Researcher: The target is the redox-sensing transcriptional repressor Rex from Holophagaceae, with this sequence: MVFGYRIGGLPLTTVQRLPNYLRVVREMHRAGREVVSSARLGELLRLDPVQVRKDFGLIGIVGRPKIGFRTSELVEAIEGHLNWNRVSAAILVGAGHLGQALLGYRGFANHGLEIRAAFDLDPRSGEVHGIPVHPMHELEARLPELGARMAILTVSPEAAQEAARRLAAAGIEGIWNFTGATLDLPPAVIVQNQDIAVGLAVLSARLSAQGRVVPAPIGEVPV

The starting minibinder is: GLSRKLREEEAARIRELRRRVAELYAQMQEHWRRPPDEPAEVDVASDFFDSLFELTALLEQAAAR

Folding the sequences together gives this model.
């Protein structure tokens, strides 16, 4: 999951790989190749065949043993998911340093994600990188006009549960959680945790151990 | 085989990204301590998030095996 949330029931990292799958499989289909193996796709795209099979299973496509995947079915399934996820609207909650850095991240546009507004308890300006920043107390009033079903949460760990509860009550269906806090929310709300500390822990511990990998603590992304 | 070479390349990429993510985040934090008239902070932040998200994806891929 590259952005730590799900779109249309898919991990974001799976969604981000779909355009590359489509490009290759569509070319194969146009060239008359009726089937393709995960091994061949992995070779062409420099992906582990296990990852390719996992991604295709998530979009509802299961290969036939010894035959592989039908290119026509892959094209149709991938195009269907990409059309559903063409543009996904999100809001950002917590316009501190990390939140403002995310508001300036240009990679979201390349993946069909648009942050339409941010919310903060004490907004220092009305805009960051061209994205409006509103007071948090205006969340419920503004959210319907924004058309967002996803939220990026970058508040302090101490503020995370209450902010997340308000987002869920306001109709947010997915939360990309950068706070490091564990969120207790209704099961219908999809939460994806993003561990930024993984990189810092890797640097400090592994520079001294000269490349040894230490497993992440419980609840963090494995290293 | 090809799968073993891909796993070795993946492991090397993970090691590189861990170092790069930590370095870039430290640069962002140092910038946040300084006045805001410095060069394009967005480029450093964009590189950080690109690297972080690639690292996250590779770790998920490795865990699926």
């Amino acid at each position: 999951m590259v952005f730590g949330y799900r779109i249309g029931g898919l991990p974001l990292t799976t969604v981000q790989r779909l355009p590359n799958y489509l490009r290759v499989v569509r070319e194969m289909h146009r060239a008359g190749r009726e089937v393709v193996s995960s091994a061949r796709l992995g070779e062409l795209l420099r992906l582990d065949p296990v990852q390719v099979r996992k991604d295709f299973g998530l979009i509802g496509i299961v290969g036939r043993p010894k035959i592989g995947f039908r290119t026509s079915e892959l094209v149709e399934a991938i195009e269907g998911h990409l059309n559903w996820n063409r543009v996904s609207a999100a809001i950002l909650v917590g316009a501190g340093h990390l939140g403002q850095a995310l508001l300036g991240y240009r990679g979201f546009a390349n993946h069909g994600l648009e942050i339409r507004a941010a919310f903060d308890l004490d907004p220092r300006s009305g805009e960051v990188h061209g994205i409006p920043v509103h007071p948090m107390h205006e969340l419920e009033a503004r959210l319907p006009e924004l058309g967002a079903r996803m939220a990026i949460l970058t508040v302090s760990p101490e503020a995370a549960q209450e902010a997340a509860r308000r987002l869920a009550a306001a109709g947010i269906e997915g939360i990309w959680n950068f706070t490091g806090a564990t969120l207790d929310l209704p099961p219908a709300v999809i939460v994806q945790n993003q561990d930024i500390a993984v990189g810092l822990a890797v640097l400090s511990a592994r520079l001294s151990a000269q490349g040894r990998v230490v497993p992440a603590p419980i609840g963090e992304v494995p290293v | 085989g090809l799968s073993r070479k891909l796993r070795e390349e993946e492991a090397a990429r993970i090691r590189e990204l861990r170092r790069r993510v930590a370095e870039l985040y430290a640069q962002m934090q140092e910038h946040w301590r300084r006045p805001p008239d410095e060069p394009a902070e967005v480029d450093v932040a964009s590189d950080f998030f690109d690297s972080l998200f690639e690292l996250t994806a590779l770790l998920e891929q490795a865990a699926a095996r």

Modeller: Every structure and effect discussed here is predicted, and none rests on binding measurements.

Researcher: The binder's Leu52, in its second helix, rests against the target's Gln194. Assume phenylalanine takes its place. Is binding predicted to drop?

Modeller: Yes, sharply, so the starting sequence remains the working design. Phe52 reaches the target's Ile196 and Leu200, but the binder shifts. Despite gains elsewhere, its Tyr25, Trp32 and Phe53 lose the target's Ile196, Leu98 and Phe178, respectively. The ring may be too bulky to fit without unseating those residues.

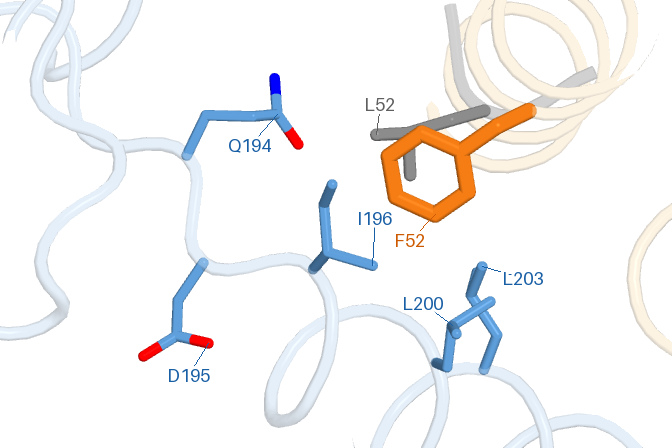
Phenylalanine in place of Leu52 near the target's Gln194, Ile196 and Leu200, with the old side chain gray, the new one orange and target residues blue. These views use one predicted model apiece and draw its polar contacts as dashes; some don't hold up in repeat predictions, and the text doesn't count them.

Researcher: Ser46, in the same helix, only grazes the target's Gly104, Tyr105 and Arg106. What happens to binding with asparagine there?

Modeller: Binding probably improves, and this mutant becomes the working design. Asn46 hydrogen-bonds to the backbone of the target's Gly104 and Arg106 and lies against Tyr105. Its longer amide side chain seems to reach backbone groups that serine engages poorly.

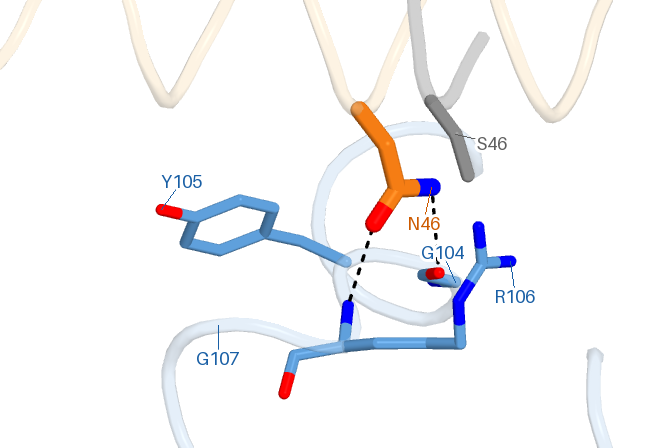
Asparagine in place of Ser46, beside the target's Gly104, Tyr105 and Arg106.

Researcher: The binder's Tyr25, in the first helix, contacts the target's Ile218, while Asp50 touches and hydrogen-bonds to the target's Tyr105. Does a mutant with isoleucine at 25 and leucine at 50 outperform the working design?

Modeller: No, it is predicted to underperform badly and is set aside. No reliable placement emerges, so the new contacts are unknown. Leucine cannot make aspartate's hydrogen bond, and isoleucine offers less surface than tyrosine, but either substitution could be responsible.

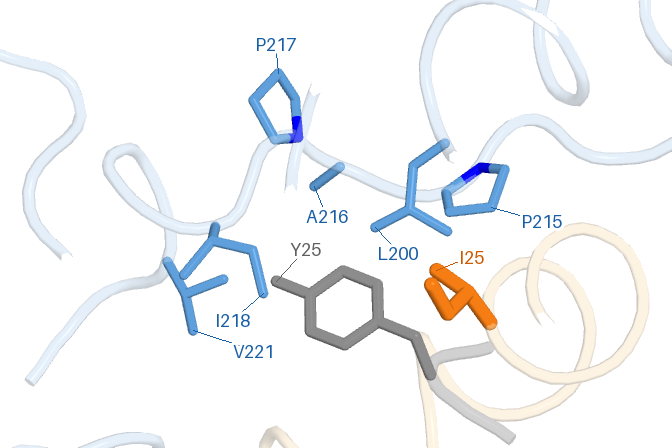
Isoleucine in place of Tyr25, with the target's Leu200, Ile218 and Val221.

Researcher: Neither Leu6, in the binder's first helix, nor Pro35, in its connecting loop, has a lasting target contact. Assume glutamine replaces Leu6 and arginine replaces Pro35. Is binding predicted to drop?

Modeller: No, it's predicted to rise, and both join Asn46 in the working design. Neither new residue holds on to the target, but the binder repositions and its Pro36 backbone gains a hydrogen bond to the target's His97. Removing a proline might let the loop settle differently, though neither substitution can be credited alone.

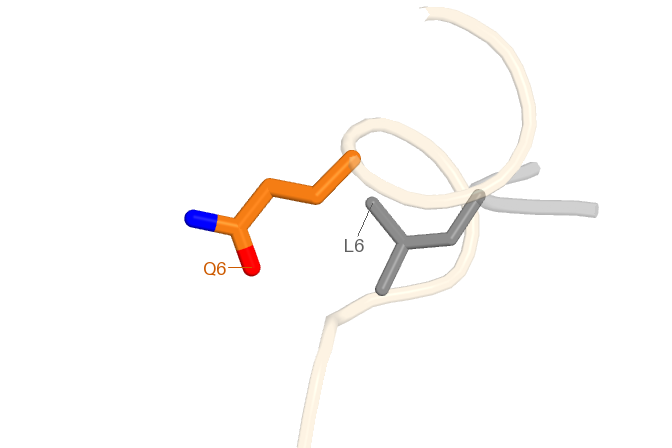
Glutamine in place of Leu6, with no target residue close enough to show.

Researcher: Phe48, in the second helix, leans on the target's Ile196. What happens to binding when the binder carries isoleucine there?

Modeller: Binding probably deteriorates a great deal, so Phe48 stays. Ile48 makes no lasting target contact, and the binder moves. Isoleucine is also hydrophobic, but apparently lacks the ring's reach toward Ile196.

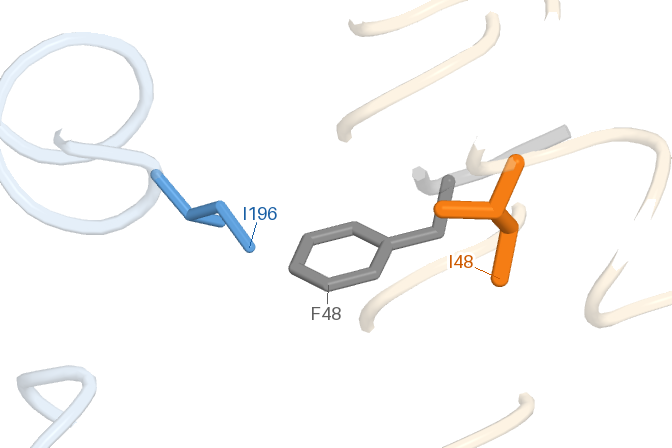
Isoleucine in place of Phe48, with the target's Ile196.

Researcher: The binder's Asp50 hydrogen-bonds to the target's Tyr105, and Leu52 now touches the target's Gln194 and Ile196. Does a mutant with leucine at 50 and isoleucine at 52 beat the working design?

Modeller: No, its predicted binding is far weaker, and neither is kept. Leu50 still touches Tyr105 without the hydrogen bond, and Ile52 keeps Gln194 but loses Ile196. The binder shifts, bringing its Phe53 against the target's His111. Either loss could matter. Both mutants containing Leu50 fare badly, which casts suspicion on it without isolating it.

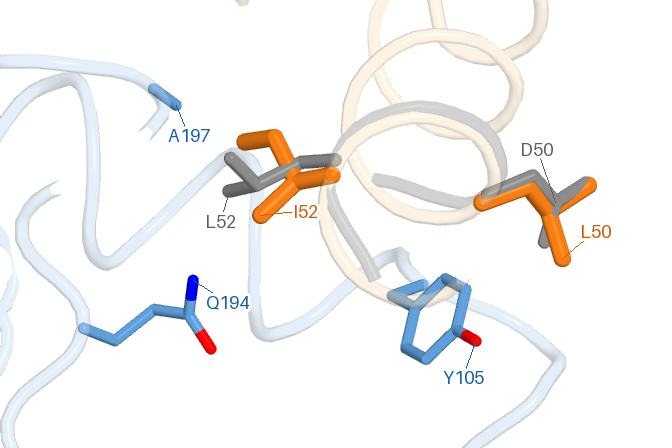
Leucine in place of Asp50 and isoleucine in place of Leu52, near the target's Tyr105 and Gln194.

Researcher: In the second helix, Phe49 contacts the target's Leu98, Ala101, Leu102 and Tyr105, and Phe53 contacts its Tyr105, Trp176, Phe178 and Gln194. Assume leucine replaces Phe49 and tryptophan replaces Phe53. Is binding predicted to drop?

Modeller: Yes, steeply, so both phenylalanines stay. Leu49 retains only Leu102 and Tyr105, and Trp53 only Tyr105 and Trp176. As the binder moves, its Trp32 loses the target's Leu98, and its Leu52 and Thr56 lose Gln194. Shrinking one side chain while enlarging the other probably spoils the fit to this largely hydrophobic surface, though their effects can't be separated.

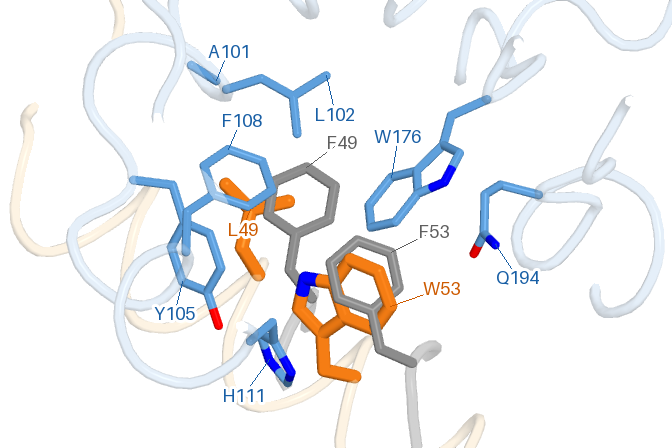
Leucine in place of Phe49 and tryptophan in place of Phe53, with the target's Leu102, Tyr105 and Trp176.

Researcher: Along that helix, Ala45 just brushes the target's Ala101, and Gln61 has no stable target contact. What happens to binding with glutamine at 45 and glutamate at 61?

Modeller: Binding probably stays level, and the working design is unchanged. With the binder repositioned, Gln45 rests on Ala101 and Glu61 forms a salt bridge with the target's Arg17. These contacts may only repay the cost of shedding water from polar groups.

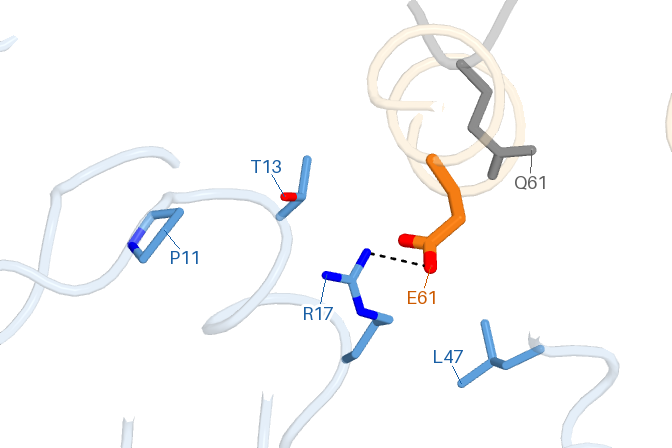
Glutamate in place of Gln61, near the target's Thr13 and Arg17.

Researcher: Does lysine alone in place of Ala45, at that same light contact with the target's Ala101, outperform the working design?

Modeller: No, it is predicted to underperform, so Ala45 remains. Lys45 touches Ala101 and hydrogen-bonds to the target's His129, but the binder shifts and its Asn46 loses the bond to the target's Gly104. The new interaction seems to cost a more useful one next door.

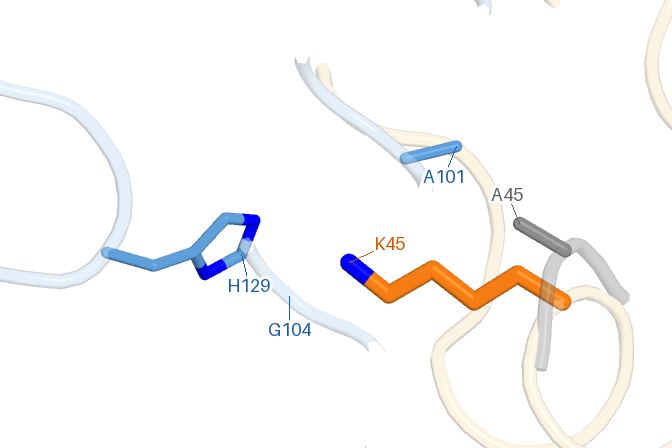
Lysine in place of Ala45, with the target's Ala101, Gly104 and His129.

Researcher: The binder's Asn46 bonds to the backbone of the target's Gly104 and Arg106 and touches Tyr105. Assume it reverts to serine. Is binding predicted to drop?

Modeller: Yes, it's predicted to drop, and Asn46 is retained. Ser46 keeps Tyr105 and the Arg106 bond but misses Gly104. The shifted binder brings its Pro39 to the target's His129 and its Val42 to Arg106, evidently without making up the loss. As with Lys45, this suggests that the Gly104 bond matters.

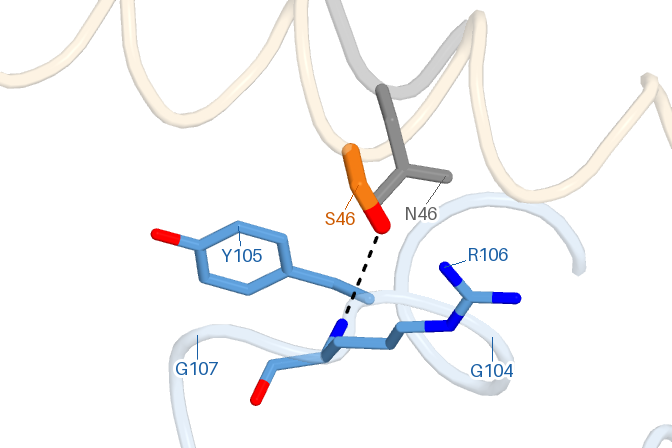
Serine in place of Asn46, beside the target's Gly104, Tyr105 and Arg106.

Researcher: Thr56, in the second helix, hydrogen-bonds to the target's Gln194. What happens to binding when the binder carries serine there?

Modeller: Binding probably holds steady, and the working design keeps Thr56. Ser56 makes the same hydrogen bond despite a shift in position, so threonine's extra methyl group seems dispensable.

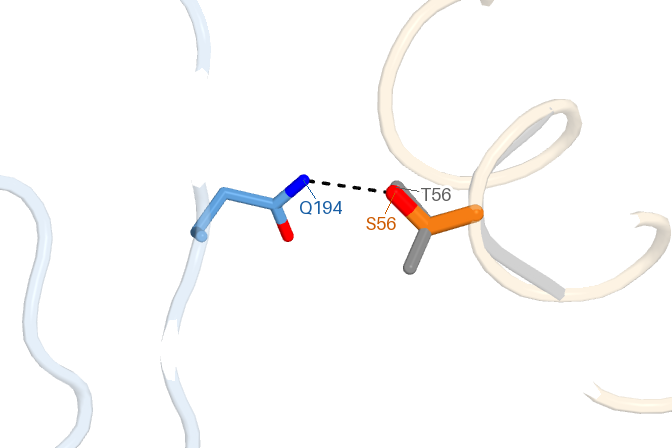
Serine in place of Thr56, with the target's Gln194.

Researcher: Ala26, in the first helix, lightly touches the target's Leu203. Does a mutant with leucine there outperform the working design?

Modeller: No, they are predicted to perform alike, so Ala26 stays. The binder adjusts and Leu26 settles against Leu203. Two leucines are a natural hydrophobic match, and the contacts don't explain the lack of benefit.

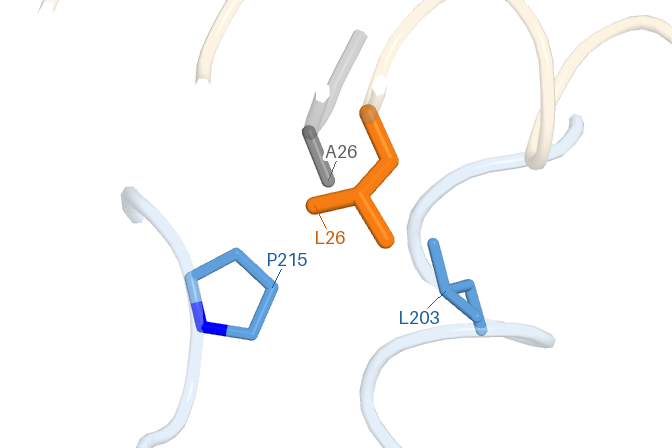
Leucine in place of Ala26, near the target's Leu203 and Pro215.

Researcher: Assume methionine alone replaces the binder's Phe49, which lies against the target's Leu98, Ala101, Leu102 and Tyr105. Is binding predicted to drop?

Modeller: Yes, by a wide margin, so it is not adopted. Like leucine, methionine keeps only Leu102 and Tyr105. The binder moves, its Ala45 meets Ala101, and its Phe53 trades the target's Phe178 and Gln194 for His111. This single substitution suggests that the broad, rigid ring at 49 both fills its site and helps position Phe53.

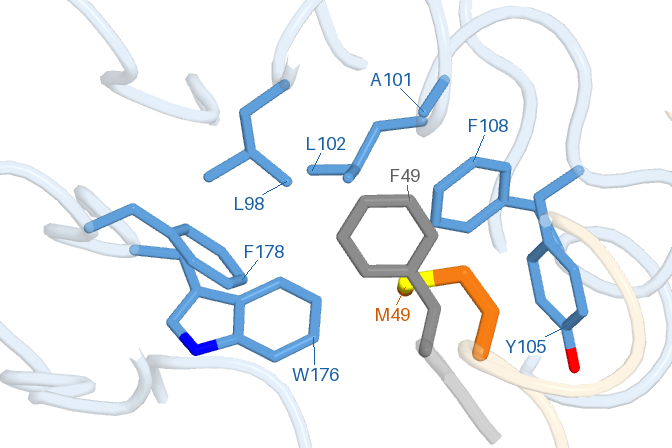
Methionine in place of Phe49, with the target's Leu98, Ala101, Leu102 and Tyr105.

Researcher: What happens to binding with histidine in place of Phe49 at that patch, together with asparagine in place of Leu59, which skims the target's Val198 from the second helix?

Modeller: Binding probably deteriorates severely, and both are discarded. The modelled complex is too uncertain to assign contacts. Histidine's smaller, polar ring plausibly suits the hydrophobic patch poorly, in line with the other substitutions at 49, but Asn59 may contribute too.

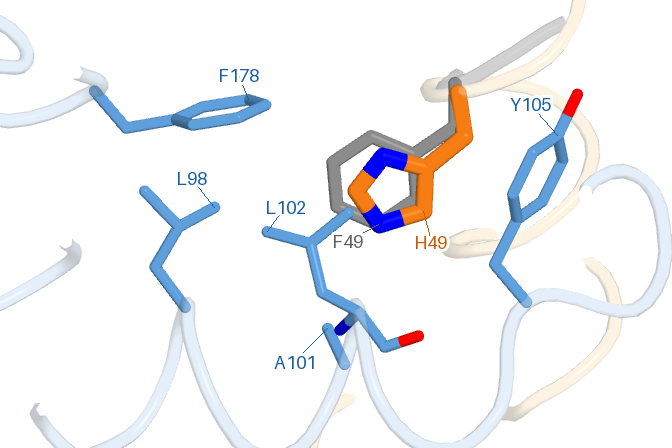
Histidine in place of Phe49, with the target's Leu98, Leu102 and Tyr105.

Researcher: Met28, in the first helix, grazes the target's Ala101, and Leu52 contacts the target's Gln194 and Ile196. Does a mutant with phenylalanine at 28 and asparagine at 52 outperform the working design?

Modeller: No, it is predicted to bind less well, and neither is carried forward. Phe28 finds no steady partner, while Asn52 hydrogen-bonds to Gln194 and the backbone of the target's Asp195 and Ile196. The binder shifts and picks up other contacts, but its Trp32 loses the target's Leu98. The new bonds may only partly replace leucine's snug fit, although Phe28 could also be responsible.

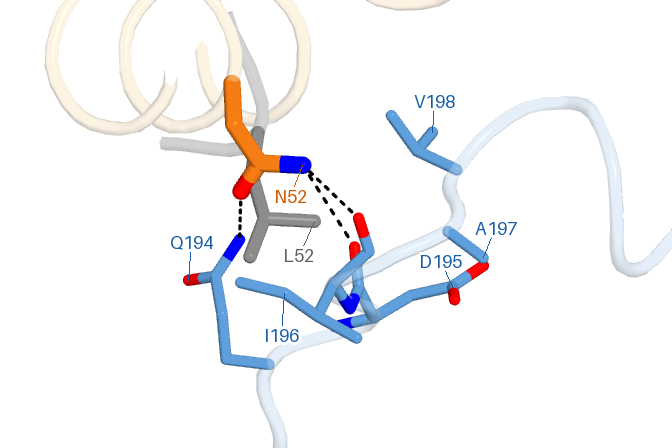
Asparagine in place of Leu52, with the target's Gln194, Asp195 and Ile196.

Researcher: The binder's Tyr25 touches the target's Ile218, and Glu60, late in the second helix, hydrogen-bonds to the target's Gln192. Assume leucine replaces Tyr25 and glutamine replaces Glu60. Is binding predicted to drop?

Modeller: No, it's predicted to stay level, leaving the working design as it is. In the shifted complex, Leu25 only brushes the target's Ile196, and Gln60 only brushes Gln192. Neither original contact appears essential, which adds to the suspicion that Leu50 harms the earlier Ile25 mutant.

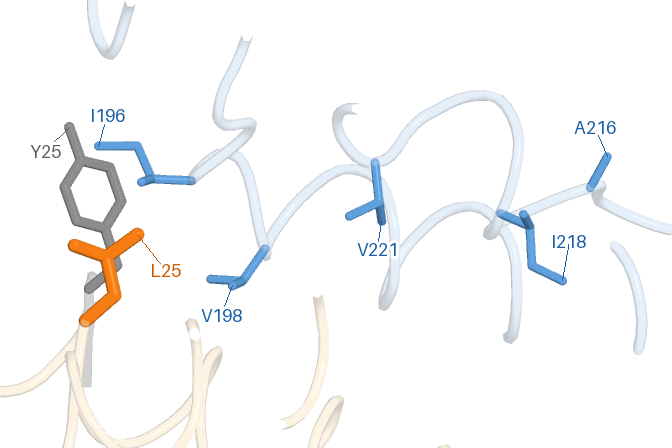
Leucine in place of Tyr25, near the target's Ile196 and Ile218.

Researcher: Gln29, in the first helix, makes glancing contact with the target's Val221. What happens to binding when the binder carries glutamate there?

Modeller: Binding probably stays about the same, so Gln29 remains. The binder shifts and Glu29 has no lasting target contact. The position likely contributes little with either side chain.

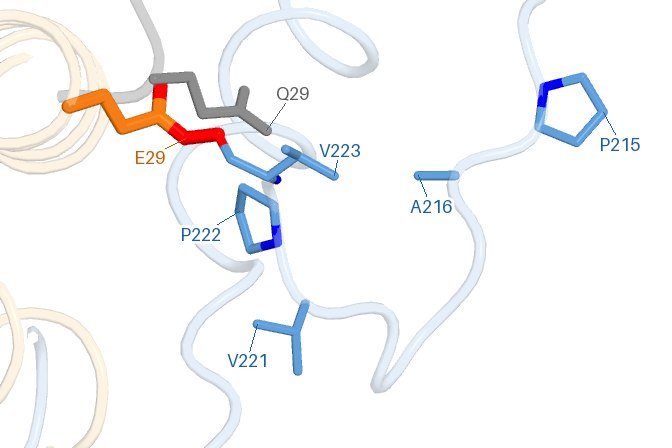
Glutamate in place of Gln29, near the target's Pro215 and Val221.

Researcher: Which design comes out best overall?

Modeller: The one with glutamine in place of Leu6, arginine in place of Pro35 and asparagine in place of Ser46. It is predicted to bind far better than the start, with a confidently modelled interface. Its sequence is: GLSRKQREEEAARIRELRRRVAELYAQMQEHWRRRPDEPAEVDVANDFFDSLFELTALLEQAAAR

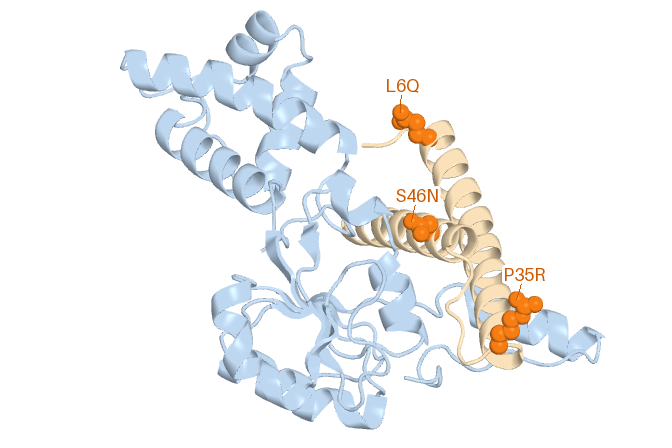
The final complex, with the target pale blue, the binder pale orange and the side chains that differ from the start as orange spheres.

Researcher: What does this target want from a binder?

Modeller: The predictions favor a closely fitted hydrophobic face on the binder's second helix: phenylalanine at 49 against the target's Leu98, Ala101, Leu102 and Tyr105, phenylalanine at 48 against Ile196, and leucine at 52 against Gln194 and Ile196. Phe53 extends that face to the target's Trp176 and Phe178, though it is never changed alone.

Around it, they favor asparagine at 46 for the backbone of the target's Gly104 and Arg106, probably aspartate at 50 for Tyr105, and either threonine or serine at 56 for Gln194. Gln6 and Arg35 help as a pair, apparently indirectly. Nearby, the binder's Trp32 rests on the target's His97 and Leu98, and its Asp37 forms a salt bridge with Arg124, though neither is varied. Binder positions 26 and 29 look tolerant, as do 25 and 60 when changed together to leucine and glutamine.

The predictions argue against smaller side chains at 48 and 49, a bulky ring at 52 and lysine at 45. They favor keeping the central contacts seated over adding new ones at their expense.